# Fitting a minibinder to a DUF3486 family protein

The surface this binder covers is made mostly of short strands and the loops beside them, with a helix at one edge. It belongs to a DUF3486 family protein from Hyphomicrobiales, possibly a single domain of it. Every structure and effect described here comes from a prediction model, not from measurement.

Target: MTLNIDDYDDYVDQDIRLIILRALAAEDNGAMHEGRLEIELKRFGYSKTREYIRNQLTFLEKTAGAVRNIVSGTVMVATIRKAGRAHLDRAQFLEGVKRPADPD

Starting binder, 71 residues: MEEEFRKIWKELLKELGFEPVRMYRKKSNNLYYFEWKRNGKEYPSPGFGDSDLEEFREYLYHRLKELAEEQ

Here is the predicted structure of the unmutated complex.
């Protein structure tokens, strides 16, 4: 591995952001609440706190423009936006989000 | 858990002035999904699993209040 610890953390953040976008896109309405996102990340081997997940959702909304977040009570729900789908389709890549693999 | 979700859903919709449209469970992921309407506009929920009953109660109550205020 050519990555140091800080580069590995950046890789993990970017991988998780991709996983989040894929999970949202798989929903018919493009939306998933944070508790379900925590479960999805565990399926990929990532055990992260609720606070960490909210930080990634904030990045995806405020920096990447890939999702819209709403908070109803204490429950955060993320909904994928057009830019997030464009990243998944490899039509226009977002900075800070791991690129989906080429289909060959 | 289906009966508990349905009870909360119908009670909150009635209390806050919304009409139920549909509740269903997807077999592929075992999540419950809810749709409701008011004034000709339909609203979908995200999915909620068996362990999410309290999240669903809190989400729906506040979401319906937000939607009613946007009326």

Each round makes one substitution in the parent sequence, the best binder so far, and is judged against it.

## The central loop and its neighbors

Problem: What follows from F to T at position 48, in the binder's central loop?

Solution: Computed binding goes down sharply. F48 rests against the target's H33, whereas with threonine the binder cannot be placed reliably at all. A small polar group probably cannot replace the broad aromatic face.

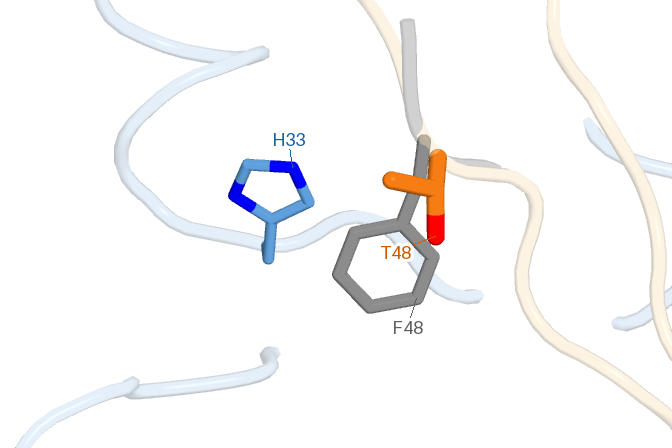
F to T at position 48, overlaid on the parent's pose, with the old side chain gray, the new one orange and target H33 blue. These views use one predicted model apiece and draw its polar contacts as dashes; the text goes by what most predictions agree on, which may be fewer bonds.

Problem: How does E to Q at position 58, in the binder's second helix, fare?

Solution: It ranks lower. E58 lies against target G73 and T74 and hydrogen bonds to both the backbone and side chain of T74. Glutamine only grazes S72 and T74, suggesting that this loop favors a carboxylate with two accepting oxygens.

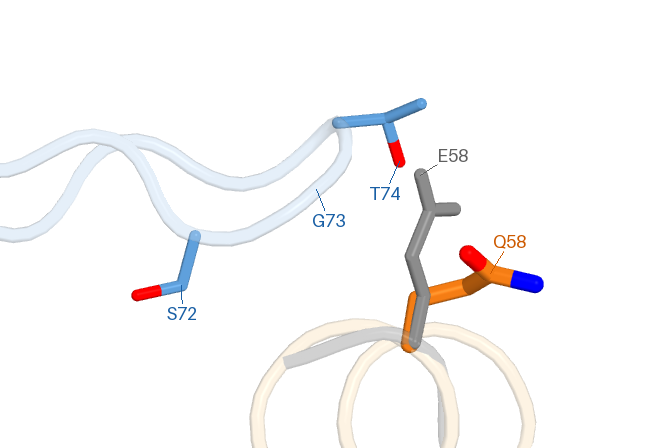
E to Q at position 58, with target S72, G73 and T74.

Problem: What does P to E at position 44, in the binder's third strand, do?

Solution: It is predicted to improve binding and joins the parent sequence. Both residues lean on target N29, so the contacts do not explain the gain. Glutamate may simply suit a strand better than proline.

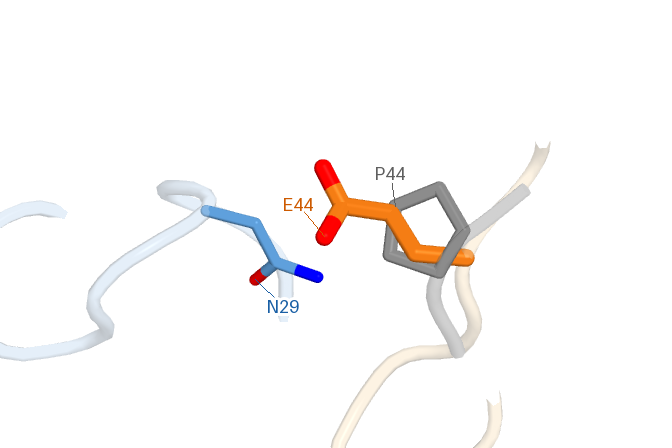
P to E at position 44, with target N29.

## The second strand and the helix opposite

Problem: How does the binder respond to Y to D at position 33, in its second strand?

Solution: It ranks far lower. Y33 lies against target E27 and hydrogen bonds to it, while aspartate merely brushes target N29. The binder's K26 moves its salt bridge from D28 to E27, the binder's own N29 bonds to E27, and its E66 loses a bond to S72. Aspartate is probably too short, and its charge ill suits an acidic partner.

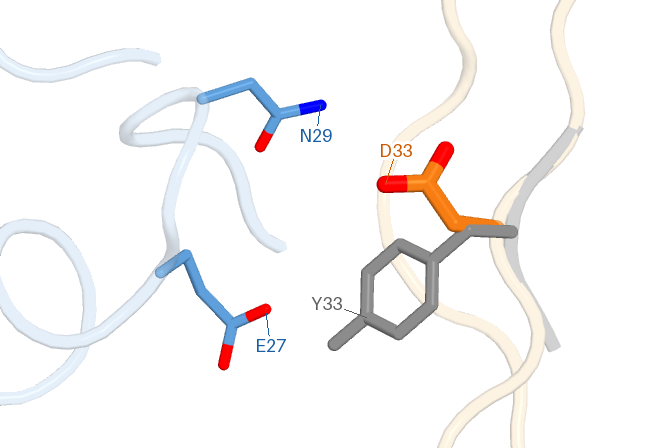
Y to D at position 33, with target E27 and N29.

Problem: What about H to N at position 62, in the second helix?

Solution: Computed binding goes down steeply. Both side chains sit against target S72 and G73, leaving the cause unclear. Histidine's ring may cover this turn better than a small amide.

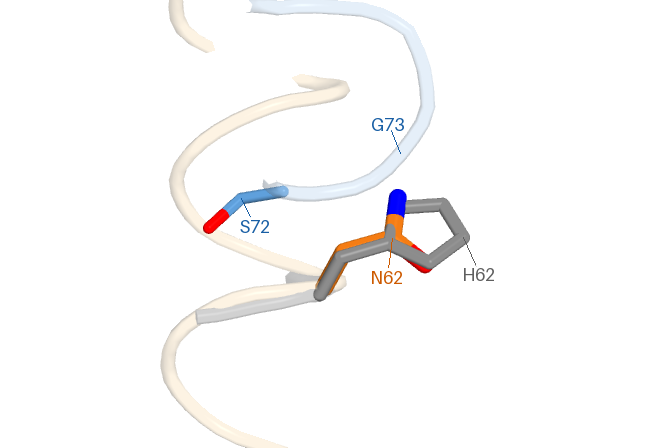
H to N at position 62, with target S72 and G73.

Problem: Where does S to T at position 45, in the central loop, rank?

Solution: Lower than the parent sequence. The backbone hydrogen bond to target N29 survives, so no lost contact accounts for this. The added methyl group could strain the loop.

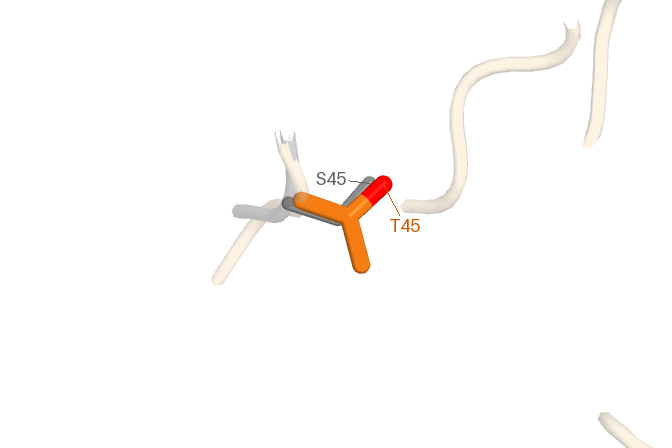
S to T at position 45, with no target residue near enough to be drawn.

Problem: What happens with Y to L at position 33?

Solution: It is predicted to impair binding greatly. Leucine gives up tyrosine's contacts with target E27 and scarcely reaches target N29. The binder's K26 adds contacts with A26 and D28, and its N29 bonds to E27, but its S51 and E66 lose bonds to R36 and S72. Hydrophobic bulk apparently cannot replace a hydrogen bond donor here.

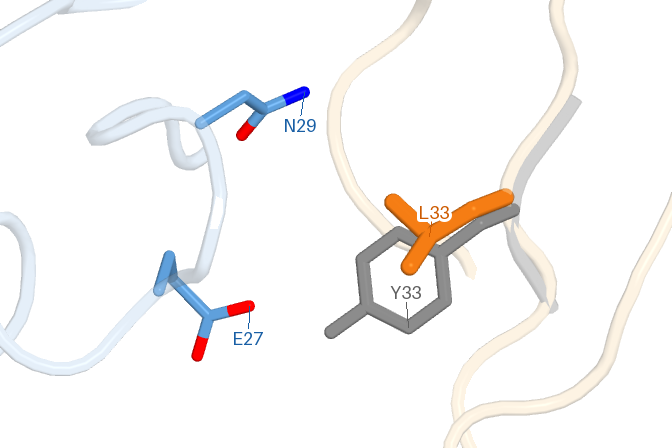
Y to L at position 33, with target E27 and N29.

Problem: How does E to Q at position 66, late in the second helix, compare?

Solution: Computed binding goes up, and Q66 is carried forward. Glutamine keeps glutamate's hydrogen bond to target S72, settles against that residue and adds a bond to the backbone of V71. An amide can donate as well as accept, which plausibly suits an exposed backbone.

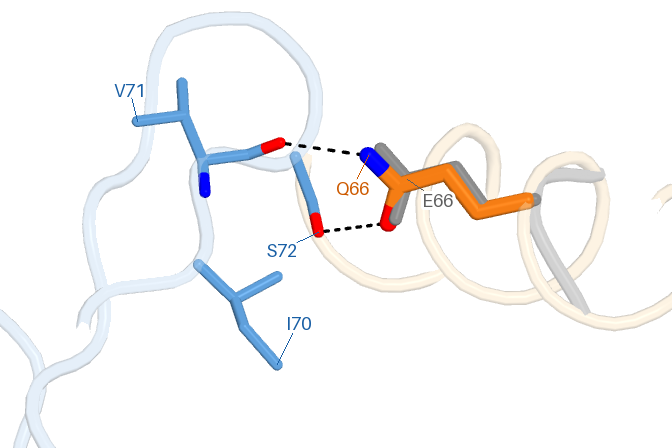
E to Q at position 66, with target I70, V71 and S72.

Problem: With Q66 in place, what does H to N at position 62 do?

Solution: The variant ranks lower. Asparagine retains histidine's contacts with target S72 and G73. The binder's Y59 and R63 gain backbone hydrogen bonds to S72, while Q66 loses its hold there. The ring may help keep S72 positioned for Q66.

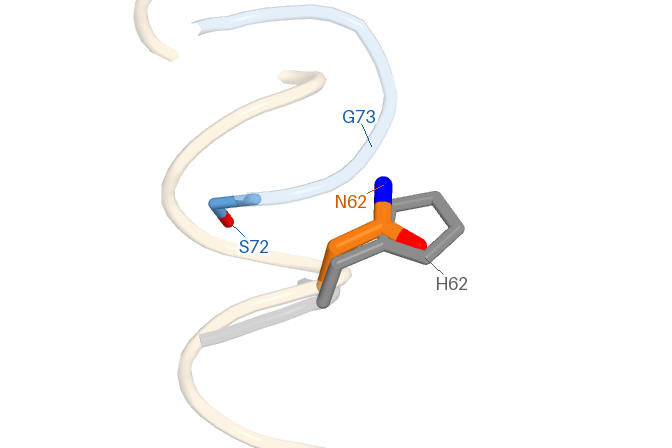
H to N at position 62 in the Q66 background, with target S72 and G73.

## The central loop and the first helix

Problem: What is the effect of P to V at position 46, in the central loop?

Solution: Computed binding goes down a long way. Proline nestles against target A31, M32 and V77, and valine touches these plus H33. However, the binder's E58 loses its packing and backbone bond with T74, and R63 leaves I70. Proline's rigid ring may set how the whole binder sits.

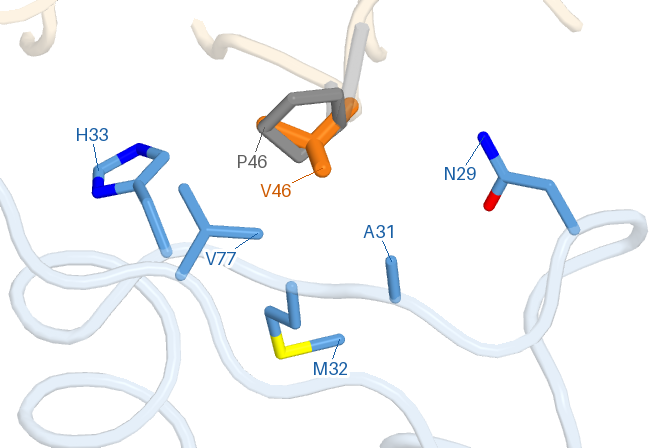
P to V at position 46, with target N29, A31, M32, H33 and V77.

Problem: What comes of E to D at position 11, in the binder's first helix?

Solution: Computed binding is essentially unchanged, and the parent sequence keeps E11. Neither acid has a lasting contact with the target, which likely explains the indifference.

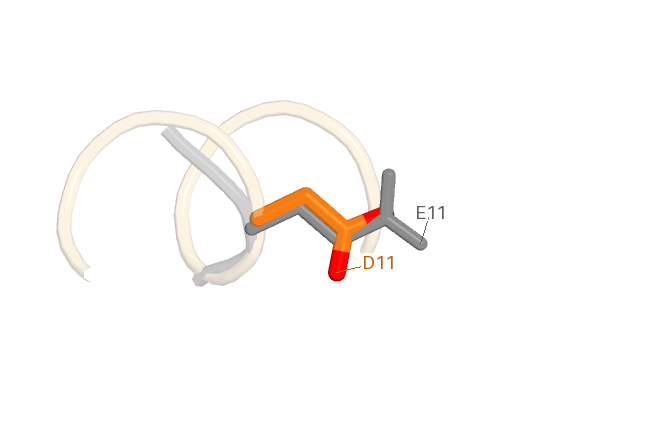
E to D at position 11, with no target residue near enough to be drawn.

Problem: How does P to F at position 46 fare?

Solution: It ranks far lower. Proline's fit against target A31, M32 and V77 gives way to a complex with no dependable placement. Phenylalanine both frees the backbone and adds bulk, and either could upset the fit.

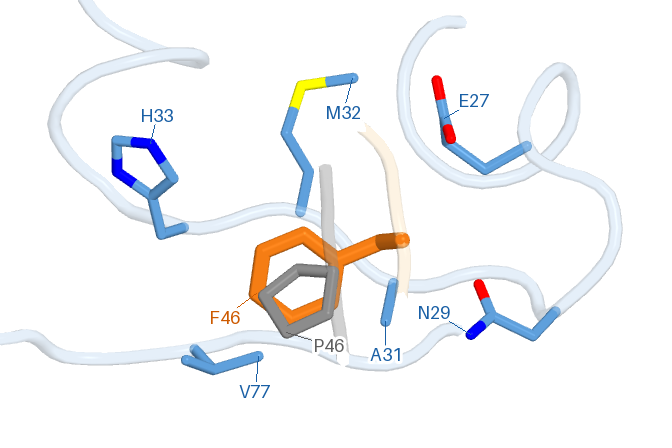
P to F at position 46, with target E27, N29, A31, M32, H33 and V77.

Problem: What does D to S at position 52, just before the second helix, bring?

Solution: It is predicted to impair binding severely. D52 hydrogen bonds to target H33 and forms a salt bridge with R36. Serine hardly touches H33, and the binder's Q66 also stops packing against S72. Serine seems to lack the reach and charge this spot needs.

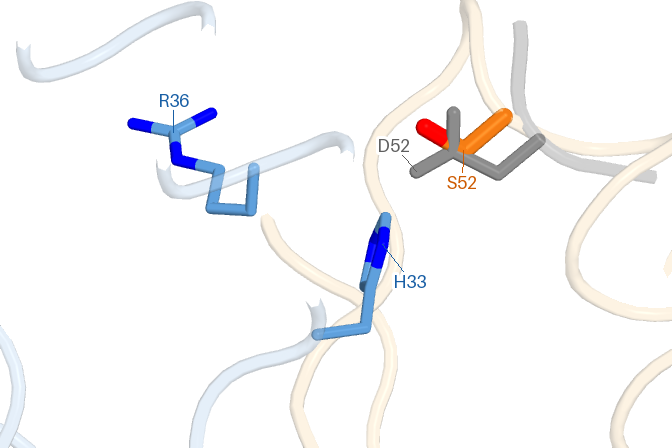
D to S at position 52, with target H33 and R36.

## Opposite the target's loops and strands

Problem: What happens with Y to F at position 33?

Solution: Computed binding goes down sharply. Phenylalanine loses tyrosine's hydrogen bond to target E27 and only skims E27 and N29, while the binder's Q66 eases away from S72. Only the hydroxyl has been removed, so its bond to E27 is probably what all three replacements miss.

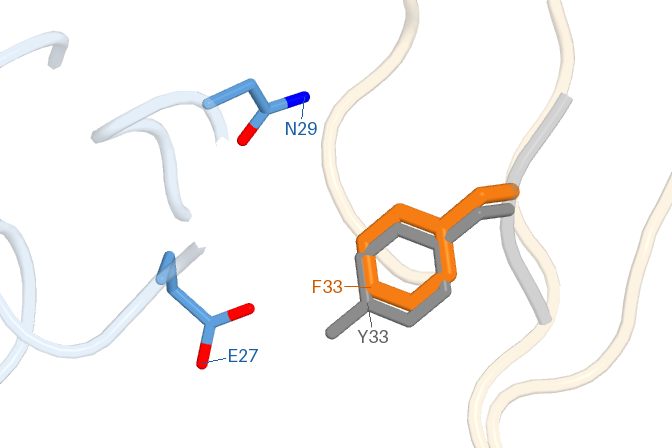
Y to F at position 33, with target E27 and N29.

Problem: Where does H to E at position 62 rank?

Solution: Below the parent sequence. Glutamate keeps histidine's contact with target S72 but not G73. As with asparagine, the binder's Y59 and R63 gain backbone bonds to S72 while Q66 lets go of it, and E58 also loses its bond to the T74 backbone. Again, the ring appears to seat this loop best.

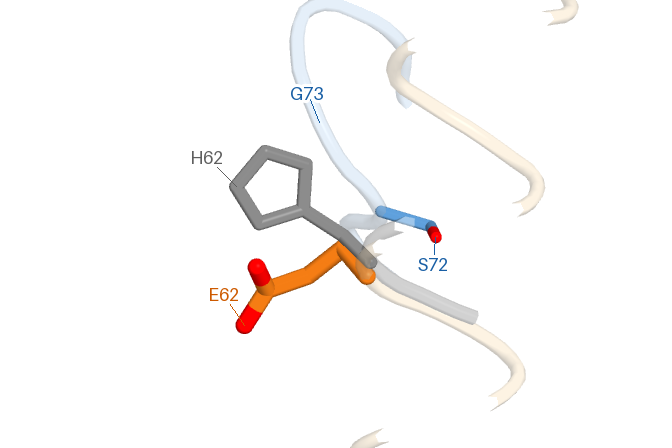
H to E at position 62, with target S72 and G73.

Problem: What results from E to Y at position 58?

Solution: The variant ranks much lower. Tyrosine lies against target G73 and T74, and the binder's R63 gains contact with S72, but both of glutamate's hydrogen bonds to T74 vanish. Glutamine loses them too, so packing seems a poor trade for these bonds.

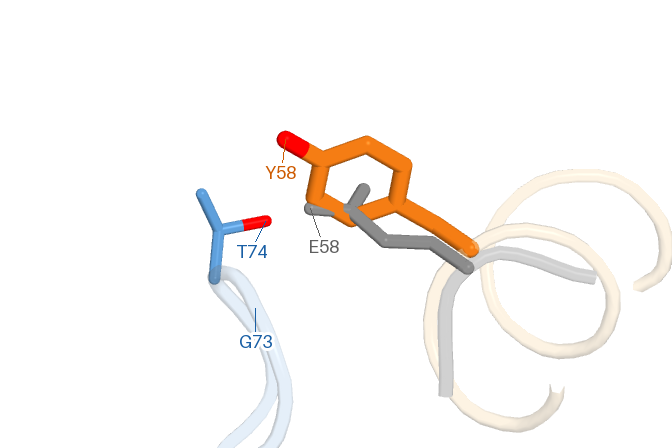
E to Y at position 58, with target G73 and T74.

Problem: What does E to I at position 55, early in the second helix, do?

Solution: It is predicted to improve binding, and I55 enters the parent sequence. Glutamate forms a salt bridge with target R50, whereas isoleucine tucks against H33 and V75. Covering that largely nonpolar patch is probably worth more than the charge pair.

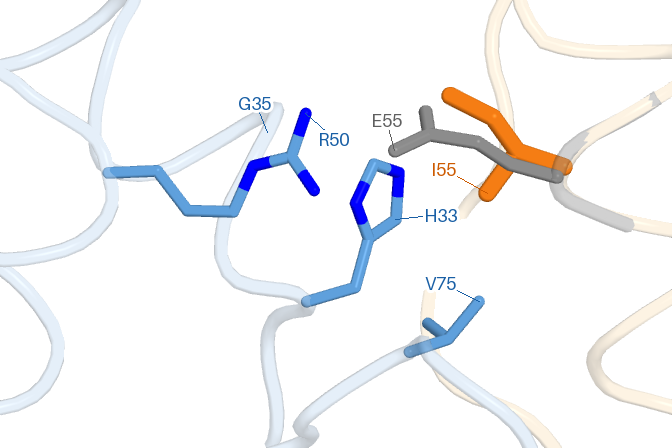
E to I at position 55, with target H33, G35, R50 and V75.

Problem: With I55 in place, how does P to I at position 46 compare?

Solution: Computed binding goes down steeply. Isoleucine keeps target A31 and V77 but exchanges M32 for H33. The binder's E44 leaves target N29, and its Y59 stops packing on S72 and V75, though it gains a backbone bond to S72. Like valine and phenylalanine, isoleucine seems unable to reproduce proline's compact, fixed shape.

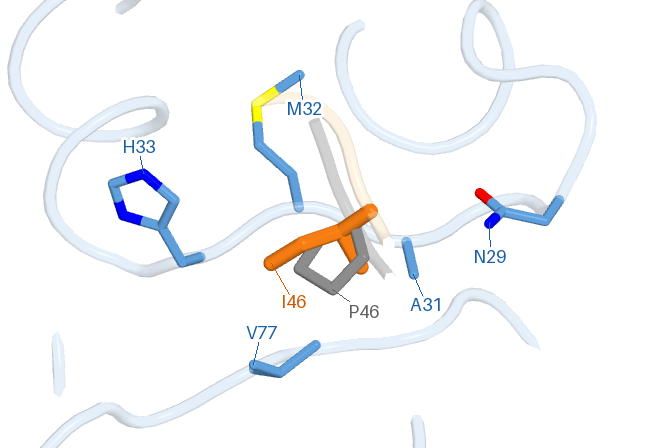
P to I at position 46, with target N29, A31, M32, H33 and V77.

## What the target wants

The best design carries P to E at position 44, E to I at position 55 and E to Q at position 66. It ranks far higher than the starting binder, and its interface is predicted with confidence.

Final binder: MEEEFRKIWKELLKELGFEPVRMYRKKSNNLYYFEWKRNGKEYESPGFGDSDLEIFREYLYHRLKQLAEEQ

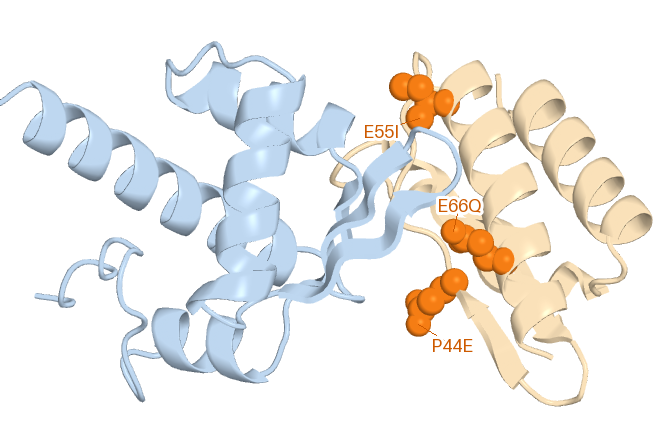
The final complex, with the target pale blue, the binder pale orange and the side chains that differ from the start as orange spheres.

Over the target's strands, the predictions favor closely fitted packing: the binder's P46 on A31, M32 and V77, its F48 on H33, and its hydrophobic I55 on H33 and V75. The binder's Y59 and R63 extend this cover, though neither is varied here.

Around that center, they favor specific polar groups. The binder's Y33 offers a hydroxyl to target E27, and its D52 a carboxylate to H33. Along the target's V71 to T74 stretch, the preferred set is an acid at binder position 58, a histidine ring at 62 and an amide at 66. Glutamate is favored at 44 and serine at 45, for less evident reasons.

The predictions argue against replacing P46 with larger hydrophobic residues, shrinking F48, D52 or H62, removing the Y33 hydroxyl, or giving up E58's hydrogen bonds. Keeping similar contacts, or even adding one, does not ensure better computed binding, especially when other contacts loosen.